Designing a minibinder for a Chloroflexota nucleoside phosphorylase domain-containing protein

Target sequence: MKNIVVLISANSEWRAVKEILSGHAPQIVSTPVGESFNLQLASFDLVFLHGGWGKISAAATAQYAIDHFRADLLVNLGTCGGLDGRIETGAVLLVERTLVYDIIEQMGDPQAALEHYSAKLDLSWLDGLPLPAGVQRGLMVSADRDILREDVPMLIERFDAVAGDWESGAIAWVANRNSVRCLILRGVTDIVSPDGGEAYGNIDLFHQRTKTVMGNLIEMLPQFLSHSALAP

Starting binder: DKKLDPESKEQLLRILAHAESGEPLSSEEIEEALRIIHNAGPSISALLELADEIEDPNARKALEDVITEYMQFLAMSGGRSR

Predicted starting complex, target first:
């Protein structure tokens, strides 16, 4: 069982991945959810699949990867915003748990609604892996909106959150629902704090950080894949 | 509803014209288009109206793709500088 699908959500992340891997001359094809190509990295045959940003696109893409590519492992590589005091710019979060914090149940049990769309990823297949420098484990929170600076204390205090993005909660949830292994690695491009976040007065800085994160994640991915040998 | 100033609009349209051949814009061209848009600060609705005005379907598609990536940039970085 060695069908590994690498999901990339945002357009800037996908463009960076294509640039980084251009020397492999991947043959890009279209799918209903986005572009795809096959590529051998180290000794692993990988499918790279672009699905789009946000929970709706990410959930559809994850399910498509499971059904169409018969994924035995879903990998997601991308960027995230780090929560002030929990993680630093340039660090990588190995996502252990996800929570979708824009699920707001007002009529029933709000905690049960949050739990329904929360996920704990089984990472026991990585037991004993010495994590690469700058990688830490933790909770990623996801929503189809910006991380509001005023929500940062609540996200930390209530959920023990480390970082936030738009897709991880959907990807993890779909993977668990289908009993498919999932590896989510997100690199921190910026920090969000109650006083605000880092300024992107120049969009070029955002693109530079995105390219750096995606390159780092692609470089470290084989370490994770080879640790368990992904053998049964 | 802020519209693009005429100089920024002209610069953006010149980049988009490169797509009229049917070849995708290069990564550098996409990033330059995004920089022009970000520096000018138009509303998303103004950009969508501009896309509707473009006759060449390849150039229109190129702008629509640039708008999509710009929306994602704003979403991923929104609130951090505001």
């Amino acid at each position: 069982m060695k069908n590994i699908v690498v999901l990339i959500s945002a357009n800037s992340e996908w463009r960076a991945v294509k640039e980084i891997l251009s020397g492999h001359a991947p043959q890009i094809v279209s799918t209903p959810v986005g572009e795809s190509f096959n590529l051998q990295l180290a000794s692993f045959d990988l499918v790279f699949l672009h699905g789009g940003w946000g929970k709706i696109s990410a959930a559809a893409t994850a399910q498509y990867a499971i059904d169409h590519f018969r994924a035995d492992l879903l990998v997601n590589l991308g960027t995230c915003g780090g929560l002030d005091g929990r993680i630093e710019t340039g660090a990588v979060l190995l996502v252990e748990r996800t929570l979708v914090y824009d699920i707001i149940e007002q009529m029933g049990d709000p905690q049960a609604a949050l739990e329904h769309y929360s996920a704990k990823l089984d990472l026991s297949w990585l037991d004993g892996l010495p994590l690469p420098a700058g990688v830490q484990r933790g909770l990623m929170v996801s929503a189809d909106r910006d991380i509001l600076r005023e929500d940062v204390p609540m996200l930390i205090e209530r959920f023990d959150a480390v970082a936030g993005d738009w897709e991880s909660g959907a990807i993890a949830w779909v993977a668990n629902r289908n009993s498919v292994r999932c590896l989510i690695l997100r690199g921190v491009t910026d920090i969000v704090s109650p006083d605000g976040g880092e300024a992107y007065g120049n969009i070029d800085l955002f693109h530079q950080r995105t390219k750096t994160v995606m390159g780092n994640l692609i470089e470290m991915l084989p370490q994770f894949l080879s640790h368990s040998a992904l053998a049964p | 509803d802020k519209k693009l100033d005429p100089e920024s609009k002209e610069q953006l349209l010149r980049i988009l014209a490169h797509a009229e051949s049917g070849e995708p814009l290069s990564s550098e061209e996409i990033e330059e288009a995004l920089r022009i848009i970000h520096n000018a600060g138009p509303s998303i609705s103004a950009l969508l109206e501009l896309a509707d005005e473009i006759e060449d379907p390849n150039a229109r598609k190129a702008l629509e793709d640039v708008i999509t990536e710009y929306m994602q940039f704003l979403a991923m970085s929104g609130g951090r500088s505001r």

All structures and binding effects here are computed predictions, not laboratory measurements.

1. The first candidate is I30→L + E31→H + G79→A. Binder I30 rests against target R15, E31 forms salt bridges with target R15 and K211, and G79 has no steady contact. Is this candidate predicted to bind less well than the starting design? Yes, much less well. It finds no reliable pose. Losing the acid between two positive side chains is a plausible cause, though the replacements cannot be separated.

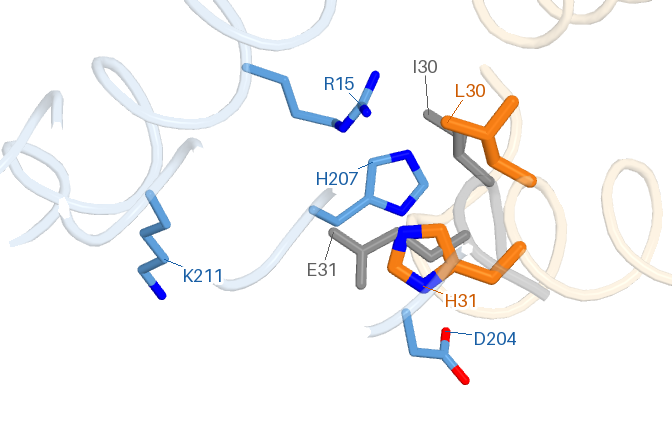
E31→H and I30→L near target R15, H207 and K211, with old side chains gray, new ones orange and target residues blue. Each close-up shows one of several predicted models, with close polar atoms joined by dashes; the discussion ignores those that don't recur across predictions.

2. Binder L34 leans on target H207, M71 grazes target W53, and Q72 lies against target A10, N11 and W53, hydrogen bonding to N11's backbone. Is L34→D + M71→I + Q72→E likely to make the binder stickier? No, likely far less sticky. No dependable placement emerges, so the contacts cannot show which replacement is responsible.

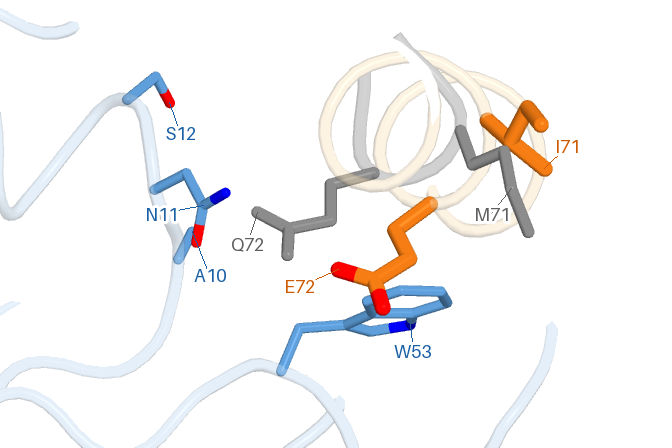
Q72→E and M71→I, overlaid on the earlier pose, near target A10, N11, S12 and W53.

3. Next comes E31→M + D65→A + E69→D. Binder E31 and E69 both pair with target R15, while D65 brushes target N11. What is the predicted verdict? Unfavorable: weaker binding. The binder shifts, and M31 settles against target I203, D204 and H207. D69 keeps its salt bridge, but binder S27 loses its hydrogen bond to R15 and L34 leaves H207. The new contacts may not repay the loss of E31's charge.

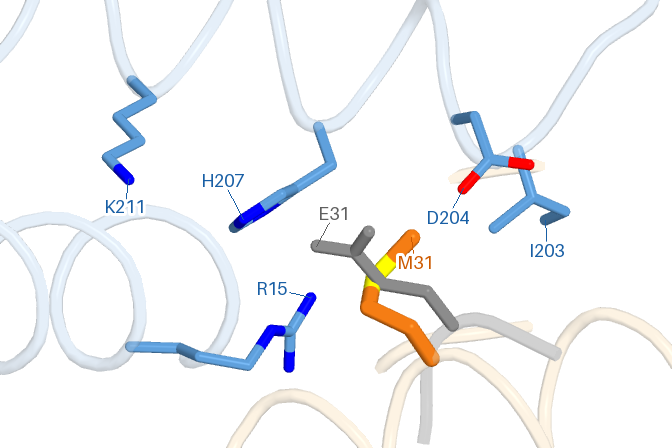
E31→M near target R15, I203, D204, H207 and K211.

4. Binder A75 sits against target W166. Is the A75→V candidate predicted to be a worse binder than the best design so far? Yes, far worse. The model cannot place it with confidence. Valine is branched and less suited to a helix than alanine, so it may crowd the tryptophan or unsettle the binder's fourth helix.

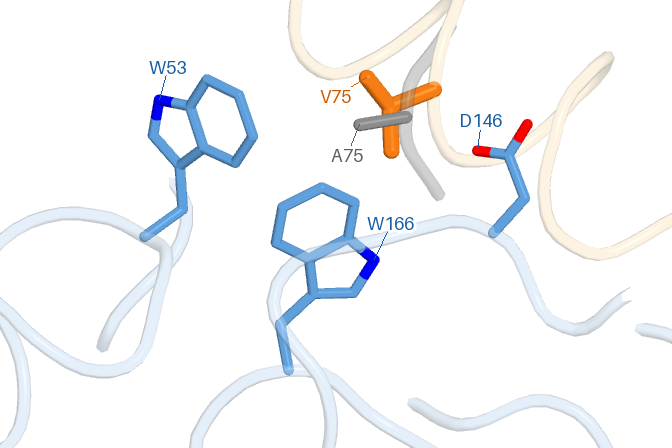
A75→V near target W53, D146 and W166.

5. Binder L34, in the second helix, touches target H207. If we introduce L34→S, should we expect improvement? No, expect a steep decline. The candidate has no convincing pose. In this design, a small polar serine may be a poor substitute for leucine's nonpolar contact with the ring.

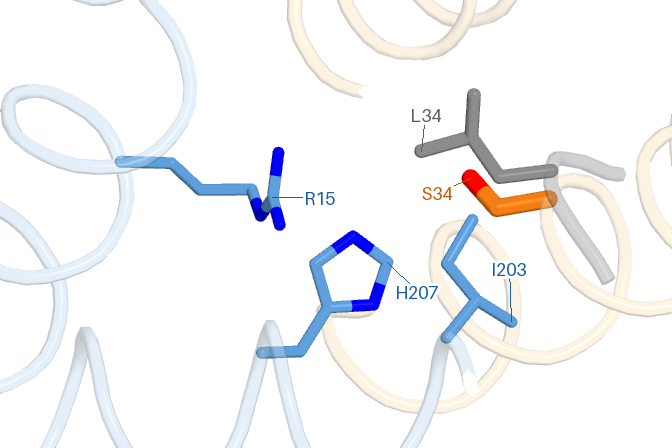
L34→S near target R15, I203 and H207.

6. Say we make Q72→E alone, where the binder's glutamine meets target A10, N11 and W53. Do we predict a gain, a loss or no real change? A gain. E72 keeps those contacts and the hydrogen bond to N11's backbone, adding bonds to target S12's backbone and side chain. Binder T68 now reaches N11, although E31 loses its bridge to target K211. A carboxylate probably suits the hydrogen bond donors at the start of this target helix, which suggests that candidate 2 suffered from its other replacements. This becomes the best design so far.

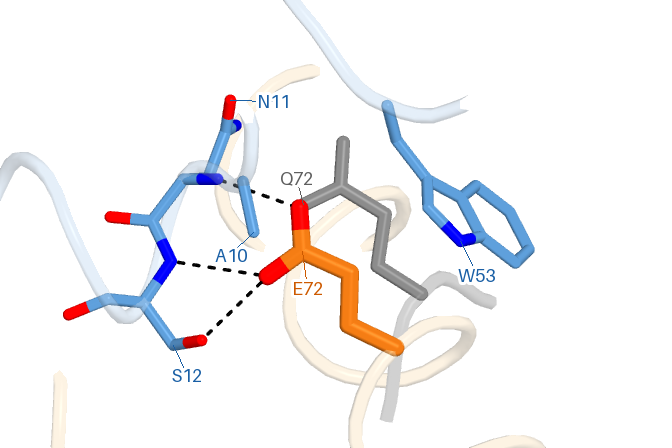
Q72→E near target A10, N11, S12 and W53.

7. With E72 carried forward, consider E31→I + E72→N + A75→R. Binder E31 pairs with target R15, E72 bonds to target N11 and S12, and A75 nestles against target W53 and W166. Is this candidate predicted to bind less well than the best design so far? Yes, by a wide margin. Its placement is uncertain. Removing both acids and putting a long arginine beside the tryptophans could each contribute.

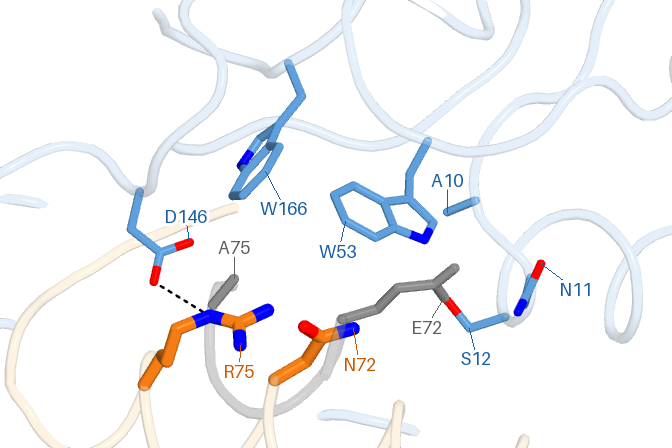
E72→N and A75→R near target N11, S12, W53 and W166.

8. In E72→D + R80→M + S81→A, binder E72 starts out bonded to target N11 and S12, R80 skims target W53, D146 and W166, and S81 skims target I147. Is the binder likely to become stickier? No, likely much less sticky. D72 touches target F206 instead of its former partners. M80 meets D146 and A81 makes a backbone hydrogen bond with I147, but binder E31 and H38 lose contacts. Aspartate may be too short to reach S12, and the new tail contacts apparently do not compensate.

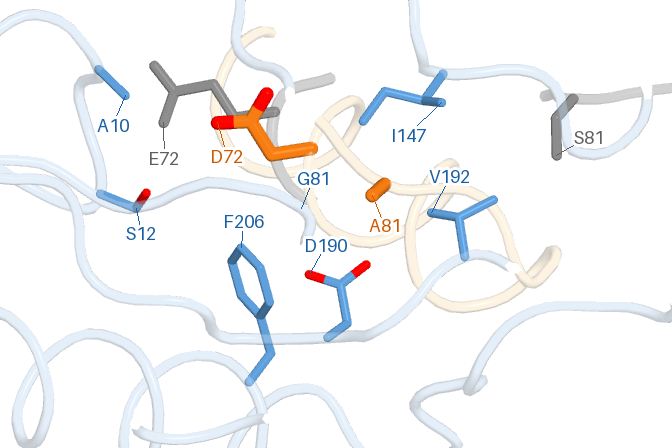
E72→D and S81→A near target A10, S12, I147 and F206.

9. Binder E31 and E69 form salt bridges with target R15, and both join L34 in contacting target H207. What is the predicted verdict on E31→N + L34→Y + E69→Y? Strongly unfavorable: much weaker binding. No trustworthy pose appears. R15 loses both acidic partners and the tyrosines add bulk, either of which might explain it.

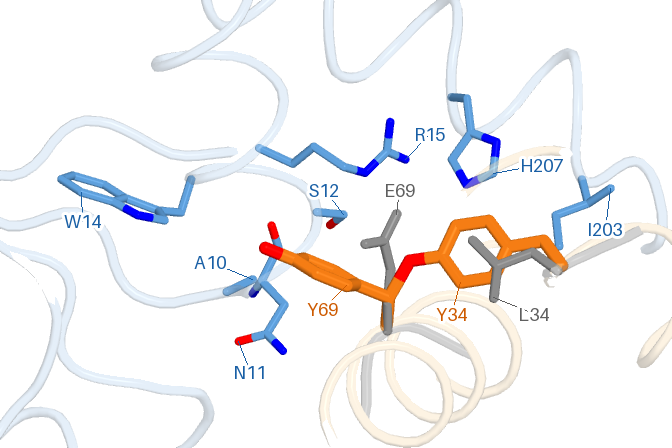
E69→Y and L34→Y, overlaid on the earlier pose, near target S12, R15, I203 and H207.

10. L34→S returns, now in the design carrying E72, where binder L34 still touches target H207. Is this candidate predicted to be worse than the best design so far? No, it is about equivalent. S34 and binder Y70 now contact target I203, while E69 loses its hydrogen bond to H207. These contacts, or E72's hold, may offset the missing leucine here. The best design so far keeps L34.

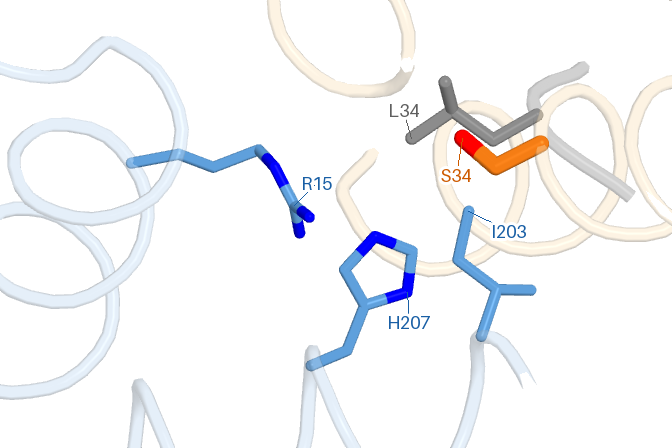
L34→S near target R15, I203 and H207.

11. Binder S27 hydrogen bonds to target R15 and E19, E69 pairs with R15, and M76 lies against target F206. If we introduce S27→Y + E69→Y + M76→H, should we expect improvement? No, expect a large decline. The binder has no settled position. Big rings may disrupt the polar network around R15, and histidine may suit F206 less than flexible, nonpolar methionine does.

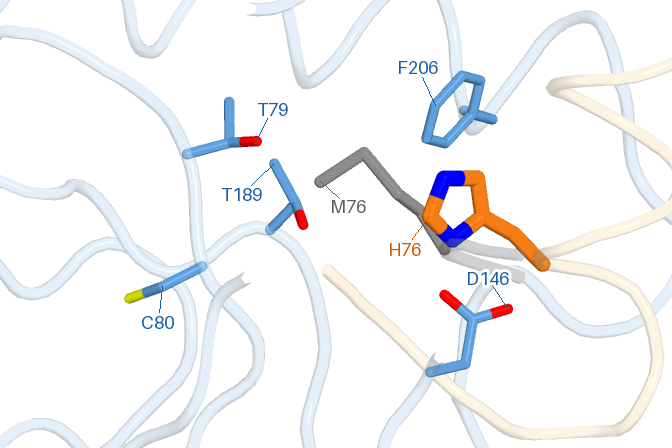
M76→H near target T79, C80, D146, T189 and F206.

12. Say we make I30→T + S77→T + S81→D, where binder I30 touches target R15, S77 touches target Y200 and S81 grazes target I147. Is a gain, a loss or no real change predicted? A gain. T30 still meets R15, T77 reaches target F206 as well as Y200, and D81 has no steady partner. The pose shifts, restoring E31's bridge to target K211 while giving up contacts from binder T68, E69 and M71. Threonine's extra methyl at 77 may fit the aromatic patch, but no replacement can be credited alone. All three enter the best design so far.

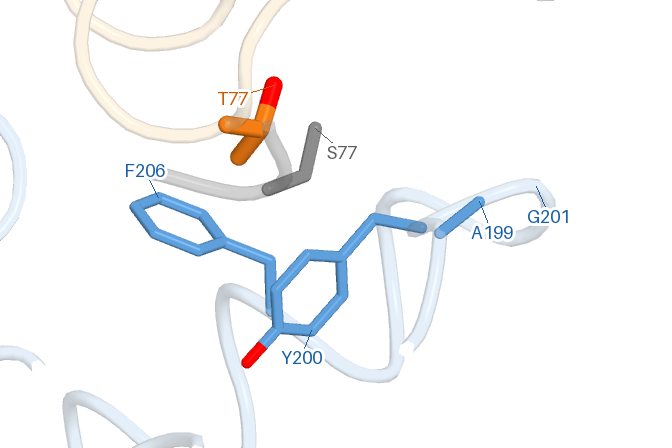
S77→T near target A199, Y200, G201 and F206.

13. Binder L34 contacts target H207, H38 lies against target I203 and hydrogen bonds to the backbone of target Y200 and G201, and A59 has no lasting contact. Is L34→S + H38→D + A59→S predicted to bind less well than the best design so far? Yes, far less well. The model gives no firm pose. Aspartate cannot donate hydrogen bonds as histidine can, which may matter, but L34→S could also be responsible.

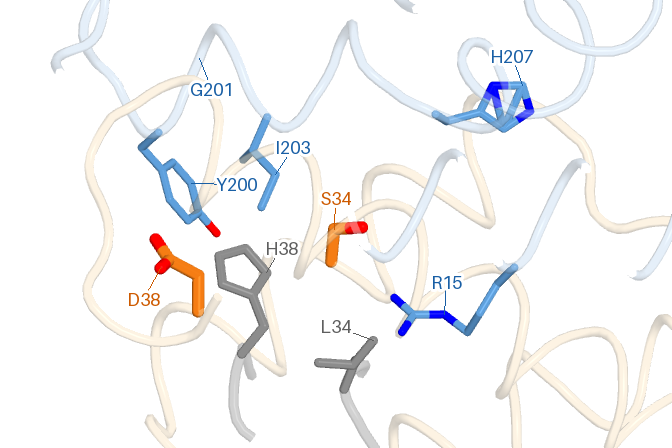
H38→D and L34→S near target Y200, G201, I203 and H207.

14. Binder R35 pairs with target D204, E72 bonds to target N11 and S12, and F73 fits against target Y200, I203 and F206. Is R35→G + E72→A + F73→I likely to make the binder stickier? No, likely far less sticky. It cannot be placed reliably. Giving up a salt bridge, hydrogen bonds and an aromatic ring together probably removes too much support.

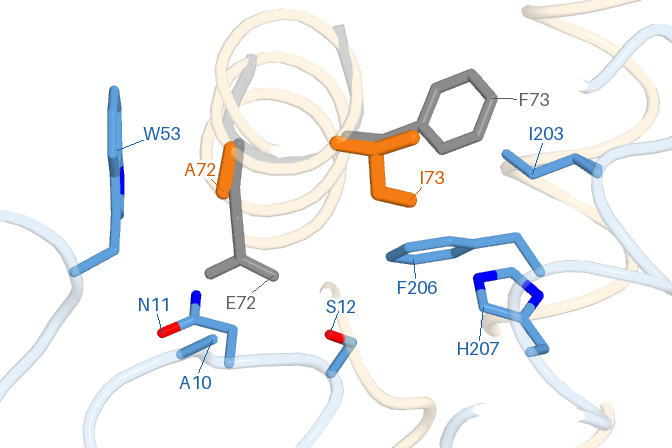
E72→A and F73→I, overlaid on the earlier pose, near target N11, S12, I203 and F206.

15. L34→S is now made alone in the design carrying T30, T77 and D81, with binder L34 against target H207. What is the predicted verdict? Unfavorable: much weaker binding. No credible pose is found. Serine's effect seems to depend on the surrounding design, and the contacts do not settle why only candidate 10 tolerates it.

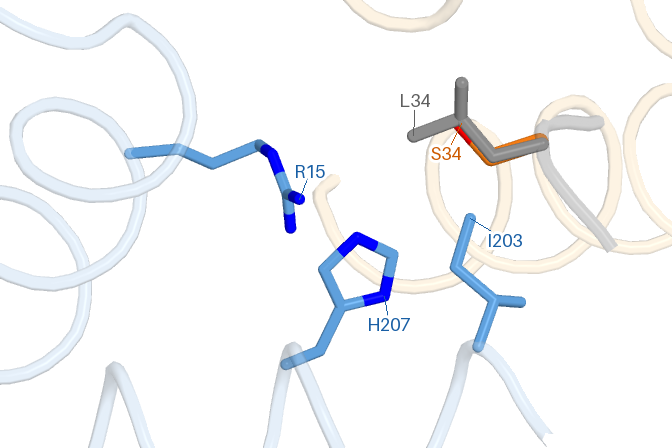
L34→S, overlaid on the earlier pose, near target R15, I203 and H207.

The best design overall is candidate 12, carrying I30→T + Q72→E + S77→T + S81→D. It has a confidently modelled interface and is predicted to bind far better than the starting design.

Final binder: DKKLDPESKEQLLRILAHAESGEPLSSEETEEALRIIHNAGPSISALLELADEIEDPNARKALEDVITEYMEFLAMTGGRDR

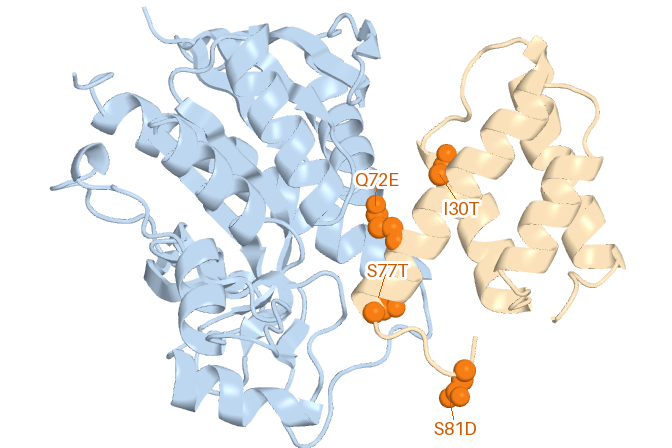
The final complex, with the target pale blue, the binder pale orange and side chains that differ from the start as orange spheres.

The predictions favor a binder that meets this target with its second and fourth helices. The clearest preference is glutamate at binder position 72, bonding to target N11 and S12. Around target R15, the favored design has acids at 31 and 69, a small hydrogen bonding side chain at 27 and threonine at 30. Binder R35 pairs with target D204, and H38 bonds to the backbone of target Y200 and G201. Nonpolar contact comes from binder F73, M76 and T77 on the patch formed by target Y200, I203 and F206. Apart from 72, these preferences rest on contacts and combined replacements.

Single replacements support keeping a small alanine at binder position 75, beside target W53 and W166, and leucine at 34 as the safer partner for target H207. The predictions discourage branching at 75 and, less conclusively, removing the acids around R15, putting bulky rings in that network, or shortening E72.